A binder for the AraC effector-binding domain-containing protein from Enterococcus faces a chemically mixed site. Aromatic and aliphatic side chains lie among polar groups and exposed backbone, so the binder must cover greasy surface while compensating any polar atoms it strips of water. Here a 71-residue helical minibinder meets the site mainly through its first helix. All structures and binding outcomes below are computed predictions, not measurements.

Target sequence: MDFHIQKKPKFNLVGYQKTLDIIDHFEDYQGISAFWADLTEAKINQLLSETKEKAGGFYGVSDSNRQVAETFNYMISVSAQGEKEIAEELTSIQVVKTSWAVFTCQGAIANAVSTFDANKPNHLMQLKNQLTAPWIAESLEENQQLPRIEYYPIGDMMSDEYRCELWIPLKK

Starting binder sequence: SAAVFALYLMIYALIANAGNGAGGNLTQEHKDEVMQKVEDKLSAASKSVTEDDQKKIKDRADKVLDKLVNQ

This is the structural model for those sequences.
Amino acid sequence: MDFHIQKKPKFNLVGYQKTLDIIDHFEDYQGISAFWADLTEAKINQLLSETKEKAGGFYGVSDSNRQVAETFNYMISVSAQGEKEIAEELTSIQVVKTSWAVFTCQGAIANAVSTFDANKPNHLMQLKNQLTAPWIAESLEENQQLPRIEYYPIGDMMSDEYRCELWIPLKK
Amino acid sequence: SAAVFALYLMIYALIANAGNGAGGNLTQEHKDEVMQKVEDKLSAASKSVTEDDQKKIKDRADKVLDKLVNQ
Repeated sequence: MDFHIQKKPKFNLVGYQKTLDIIDHFEDYQGISAFWADLTEAKINQLLSETKEKAGGFYGVSDSNRQVAETFNYMISVSAQGEKEIAEELTSIQVVKTSWAVFTCQGAIANAVSTFDANKPNHLMQLKNQLTAPWIAESLEENQQLPRIEYYPIGDMMSDEYRCELWIPLKK
Repeated sequence: SAAVFALYLMIYALIANAGNGAGGNLTQEHKDEVMQKVEDKLSAASKSVTEDDQKKIKDRADKVLDKLVNQ
């Protein structure tokens, strides 16, 4: 499974956050997909009013919930300035400068977010299931104090050439 | 546009939710329900999405859900 290392400067995300369950050591993927599906045009337009990145994309952020066992916080978000006032219903997080292992999923997003076809080469849910937490490979170790991030760049998501990414934060 | 892209994400999240819930064995009745939800989202966003794009999205959703019904 191929990945590359990318050092990223500090960045800010703003979005809608929901606490979801961890089921048998895995994130509740049905809960995540329902959360995305329940968004409205009004909520999307509100997120877009917060974004600093004109040709960016959307971020799915999975962060540990230290207050409630067997749950995690999932945020549907956009890249933002981070130092401005935001609406009460939105959550803002700042991700510190760190290195990331970046995994690419390729394929039409309808297939990438489904569990029905194990023969699709780049299923994001299959990738997440294969990357147990903490992720460890050779000298690389996941920093569990930081969130995992799904990145959905703006593009033709019905194309077999569409690419989305999973970012795993690294110690160091 | 970013808004149209987000609409597509929401529609394909409906498909993913259907697939995850069905465990790989979707009934035709359930597919019809999901297609109605797809239609409702497209109708709500009709000012933002061309008629041609709506047809492409509906056709793609139908094909993907048919695979779930027939597998």

## K41V and R60F

The first variant combines K41V in binder helix 2 with R60F in helix 3, and it is a far poorer predicted binder than the start. K41 hydrogen-bonds to the backbone of target A37 and L39, whereas valine makes no lasting contact. F60 keeps the arginine's contact with target M158 and adds A110. The lost hydrogen bonds are a plausible cause, although neither mutation is tested alone. The start remains the running best.

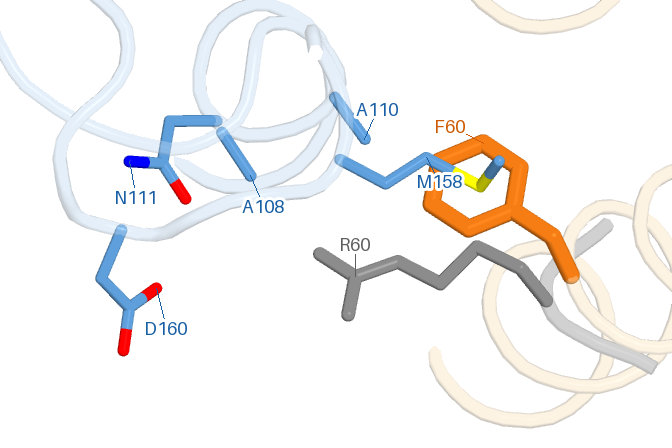
R60F is shown with the old side chain in gray, the new one in orange, and target residues including A110 and M158 in blue. Each close-up shows one of several predicted models, with close polar atoms joined by dashes; the discussion ignores those that don't recur across predictions.

## A6Q and Y12F

With A6Q and Y12F, both in helix 1, the modelled interaction gets much weaker. Binder A6 originally sits against target I44 and F58, and Y12 against I109, A110 and M157. The variant cannot be placed reliably, so its contacts are unknown. Glutamine may be too large and polar for the alanine's hydrophobic niche, but Y12F could also contribute.

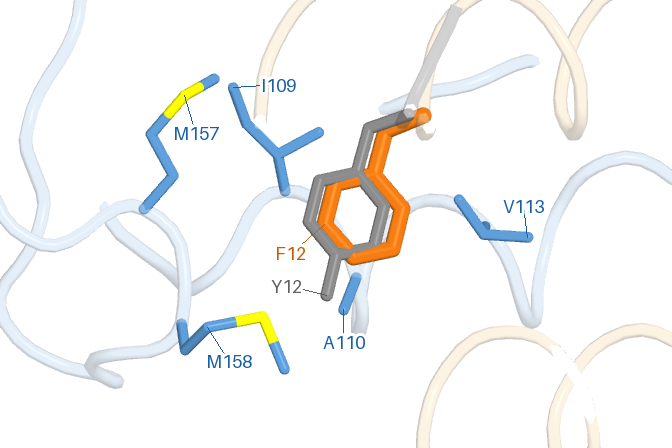
Y12F is shown with target I109, A110 and M157.

## L9F and Y12F

Pairing Y12F with L9F, one turn away, is predicted to impair binding. F9 meets the same target residues as leucine: W36, Y152 and M157. F12 keeps target A110 but trades I109 and M157 for M158. Both variants containing Y12F fall behind, which suggests keeping the tyrosine without proving that its hydroxyl matters.

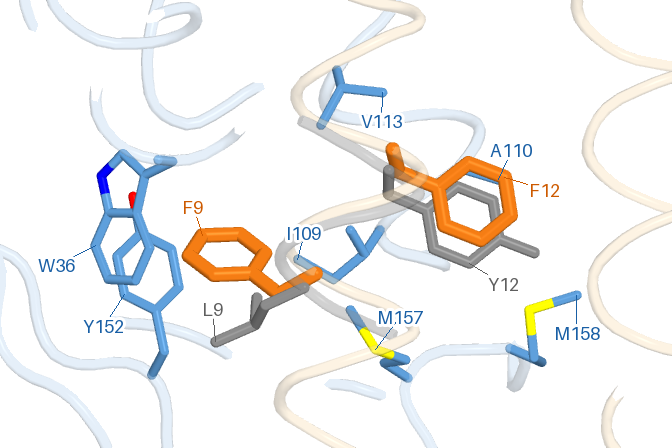
L9F and Y12F appear among target W36, A110, Y152, M157 and M158.

## F5N

F5N, near the start of helix 1, comes out ahead in the prediction. The phenylalanine touches a broad target patch comprising F58, Y152, P153, I154, G155, M157 and Y162. Asparagine rests against just I154 and M157, but forms a hydrogen bond to the G155 backbone. Satisfying this loop's polar backbone may be worth more than covering it with a ring. The variant becomes the running best.

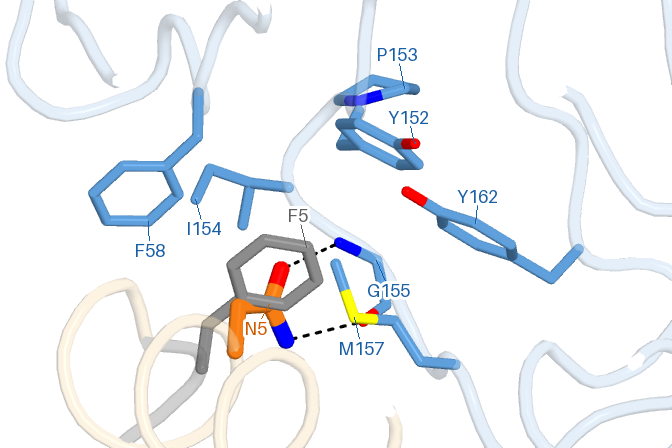
F5N is shown beside target F58, I154, G155 and M157.

## N17M

Farther along helix 1, N17M is predicted to be tolerated, with no clear gain. N17 hydrogen-bonds to target S33 and the backbone of Q30, while methionine simply lies against S33 and A34. Nonpolar contact apparently compensates for the lost bonds. The running best keeps N17.

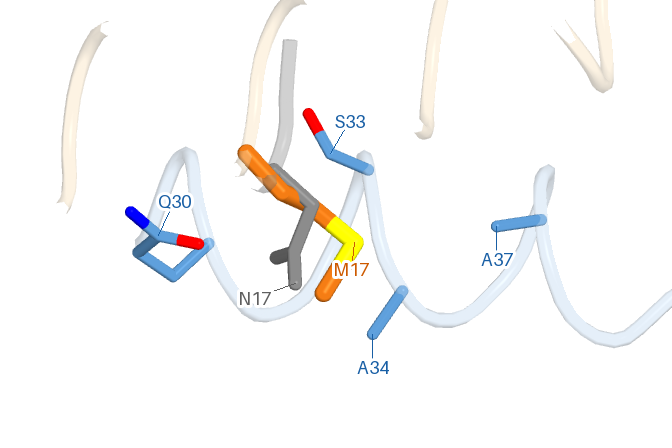
N17M is shown with target Q30, S33 and A34.

## M10R and N20E

The helix 1 mutations M10R and N20E together give a better predicted binder. R10 preserves the methionine's contacts with target L39 and I44, reaches T40, hydrogen-bonds to the L39 backbone and forms a salt bridge with E41. Arginine suits such a boundary because its hydrocarbon stem ends in a charged hydrogen-bond donor. E20 extends its position's contact from target Q30 to Y29 and F116.

In helix 2, binder A45 now meets target E41, while the hydrogen bonds from binder S48 to E41 and from binder K41 to target L39 disappear. R10 offers an appealing explanation, but its effect cannot be separated from that of E20. Both join N5 in the running best.

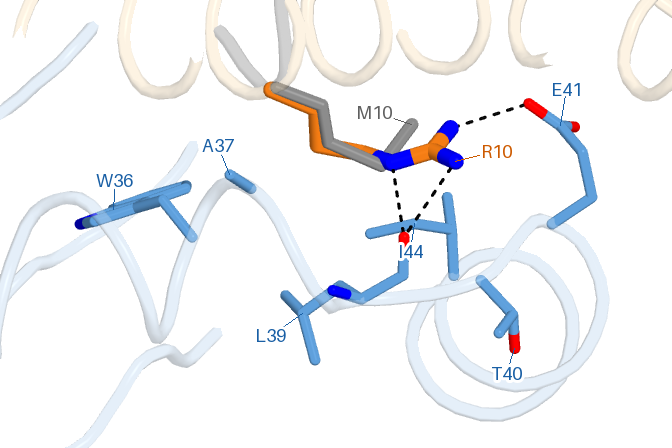
M10R is shown with target L39, T40, E41 and I44.

## A3D and I15L

Predicted binding holds steady with A3D and I15L in helix 1. Position 3 only grazes target L48, and as aspartate also N45. L15 reaches target V113, where isoleucine has no consistent contact, but binder A45 loses target E41. These peripheral changes may cancel or matter little, and neither mutation is kept.

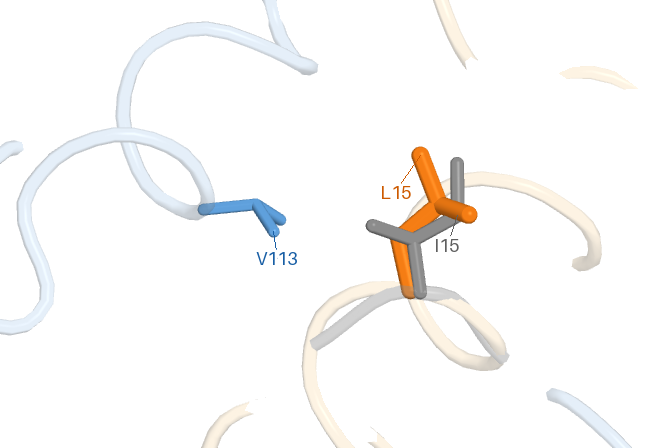
I15L is shown beside target V113.

## N17Y and E20D

A variant carrying N17Y and E20D draws level with the running best in the prediction. Y17 gives up the hydrogen bond to target S33, but has a backbone hydrogen bond with Q30 and leans against Q30 and A34. The shorter D20 retains target Q30 while losing Y29 and F116. Elsewhere, binder R10 leaves target T40, and binder K67 approaches the similarly charged target K120. Gains and losses may offset each other, and the variant is set aside.

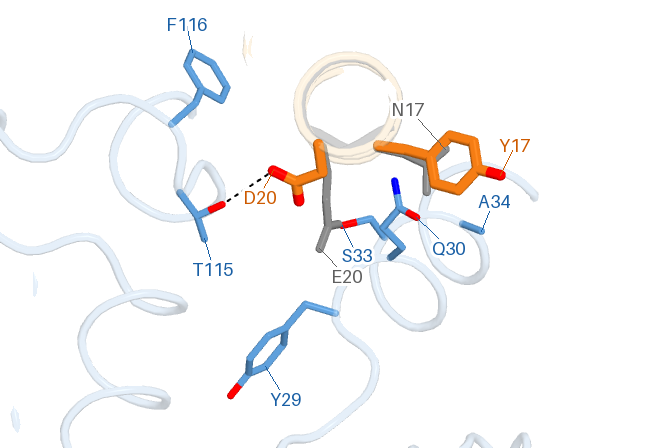
N17Y and E20D appear with target Y29, Q30, A34 and F116.

## L7A and E20Y

The modelled interaction gets weaker with L7A and E20Y in helix 1. Alanine loses the leucine's faint contact with target E41, and binder R10 again loses target T40. Y20 touches target Y29, Q30 and F116, just as glutamate does. These modest changes do not clearly explain the decline.

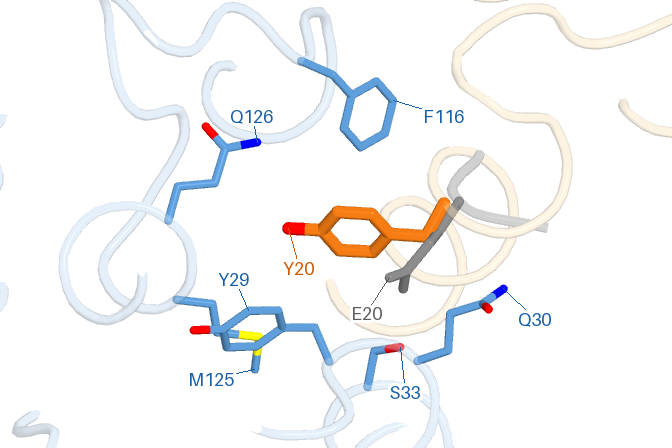
E20Y is shown with target Y29, Q30 and F116.

## N5K and A13F

Together, N5K and A13F in helix 1 are predicted to be severely damaging. K5 retains target I154 but loses M157 and the hydrogen bond to G155. Binder A13 fits against target S33, W36 and A37, whereas phenylalanine leaves A37 and extends to M125 and Y152. Binder A45 also loses target E41. A ring in place of a methyl group may unseat the helix, though the lost bond at position 5 could matter as much.

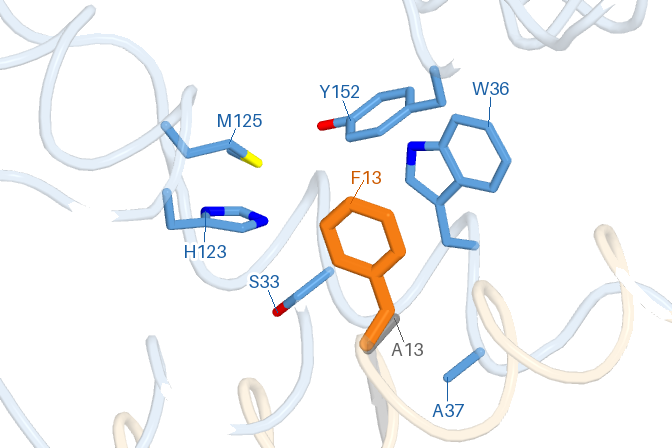
A13F is shown among target S33, W36, A37, M125 and Y152.

## N5H and S48Y

Combining N5H with the helix 2 mutation S48Y yields a poorer predicted binder. H5 hydrogen-bonds to the backbone of target P153 as well as G155, and adds contact with F58 and Y162. Y48 hydrogen-bonds to target E41, which serine only brushes. Meanwhile, binder R10 and A45 lose target T40 and E41, respectively. Tyrosine might disturb that neighborhood, but the cause is unresolved: a richer set of contacts does not guarantee a better prediction.

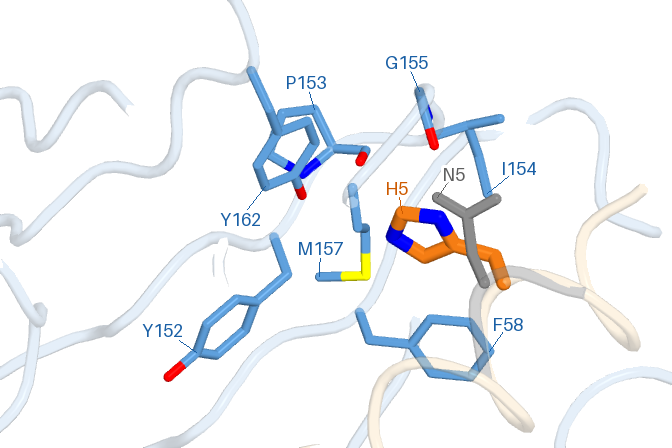
N5H is shown with target F58, P153, G155 and Y162.

## I15K

On its own, I15K comes out far behind in the prediction. I15 has no persistent target partner in the running best, and lysine merely skims target A118. Yet binder N17 loses its hydrogen bonds to target Q30 and S33, and binder A45 loses target E41. Since leucine is tolerated here alongside A3D, the position probably needs a hydrophobic side chain, perhaps to keep helix 1 seated.

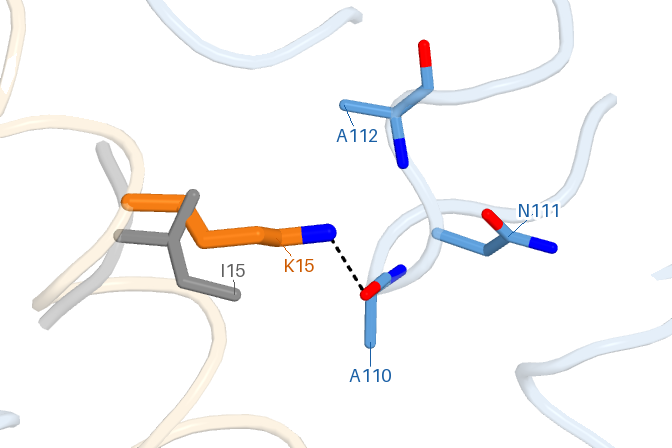
I15K is shown with target A110, N111 and A112.

## N17Y and G19Y

N17Y returns with G19Y, also in helix 1, and the pair is predicted to improve binding. Y17 again exchanges the asparagine's bonding pattern for a backbone hydrogen bond with target Q30 and contact with Q30 and A34. Y19 lightly touches target V113, where glycine has no stable contact, and binder R10 loses target T40.

The earlier N17Y variant only breaks even, so adding Y19, retaining E20, or both may make the difference. Replacing a flexible glycine could also steady the helix. Both tyrosines enter the running best.

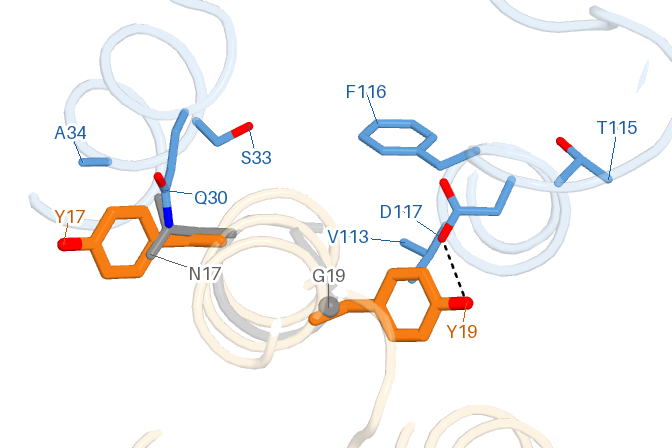
N17Y and G19Y appear with target Q30, A34 and V113.

## G21Y

G21Y in helix 1 leaves predicted binding essentially unchanged. Glycine and tyrosine alike make only glancing contact with target Q30, so the ring seems to find nothing useful to cover. G21 stays.

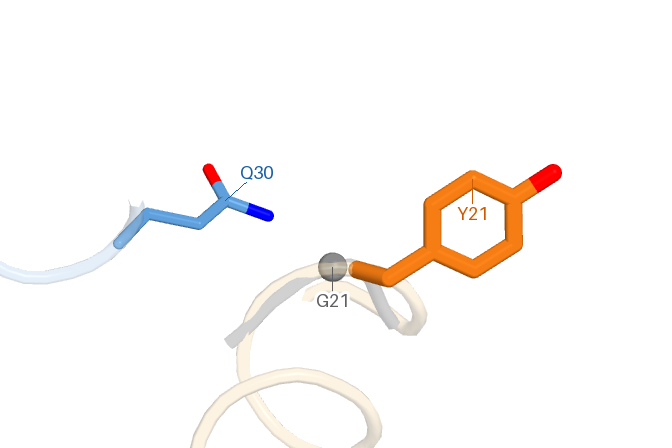
G21Y is shown beside target Q30.

## Y17F and E20L

Y17F with E20L is predicted to be neutral. F17 reproduces the tyrosine's contacts with target Q30 and A34, including the backbone hydrogen bond, which suggests that the hydroxyl is dispensable. E20 touches only target Q30 in the running best, and leucine adds Y29 without evident benefit. Neither mutation is carried forward.

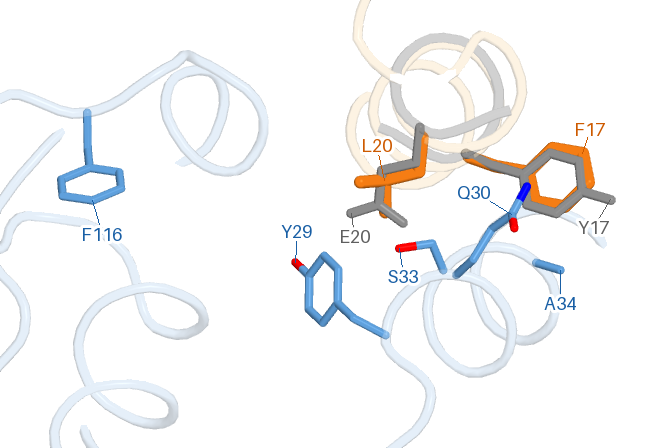
Y17F and E20L appear with target Y29, Q30 and A34.

## What the target favors

The best design overall carries F5N, M10R, N17Y, G19Y and N20E. It is a far better predicted binder than the start, and its interface is modelled with confidence.

Final binder sequence: SAAVNALYLRIYALIAYAYEGAGGNLTQEHKDEVMQKVEDKLSAASKSVTEDDQKKIKDRADKVLDKLVNQ

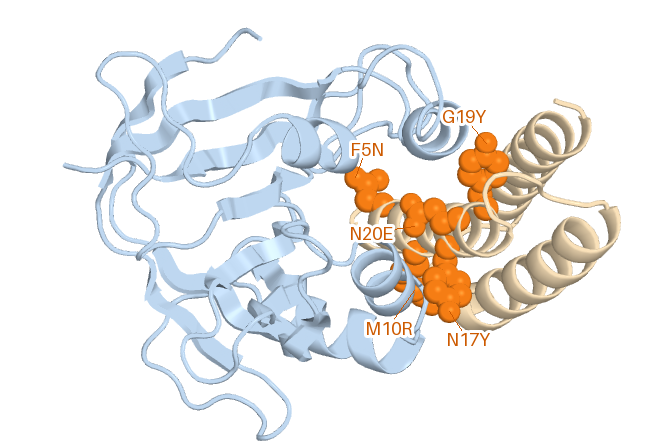
The final complex shows the target in pale blue and the binder in pale orange, with side chains that differ from the start as orange spheres.

The predictions favor a helix with a closely fitted nonpolar center. Binder A6 faces target I44 and F58, L9 lies among W36, F58, Y152 and M157, Y12 covers I109 and A110, and A13 sits against W36. Variants that enlarge positions 6, 9 or 13, or remove the Y12 hydroxyl, all fall behind, although each carries a second mutation.

Around that center, the predictions favor well-placed polar groups: asparagine at binder position 5 for the target G155 backbone, arginine at 10 for L39 and E41, and lysine at 41 for the A37 backbone. Of these, only N5 is supported by an isolated mutation. Binder positions 17, 20 and 21 accept more variety, with the best result coming from tyrosines at 17 and 19 alongside E20. The predictions argue against lysine in place of the hydrophobic residue at 15, against bulk at the central alanines, and against choosing a side chain merely because it touches more of the target.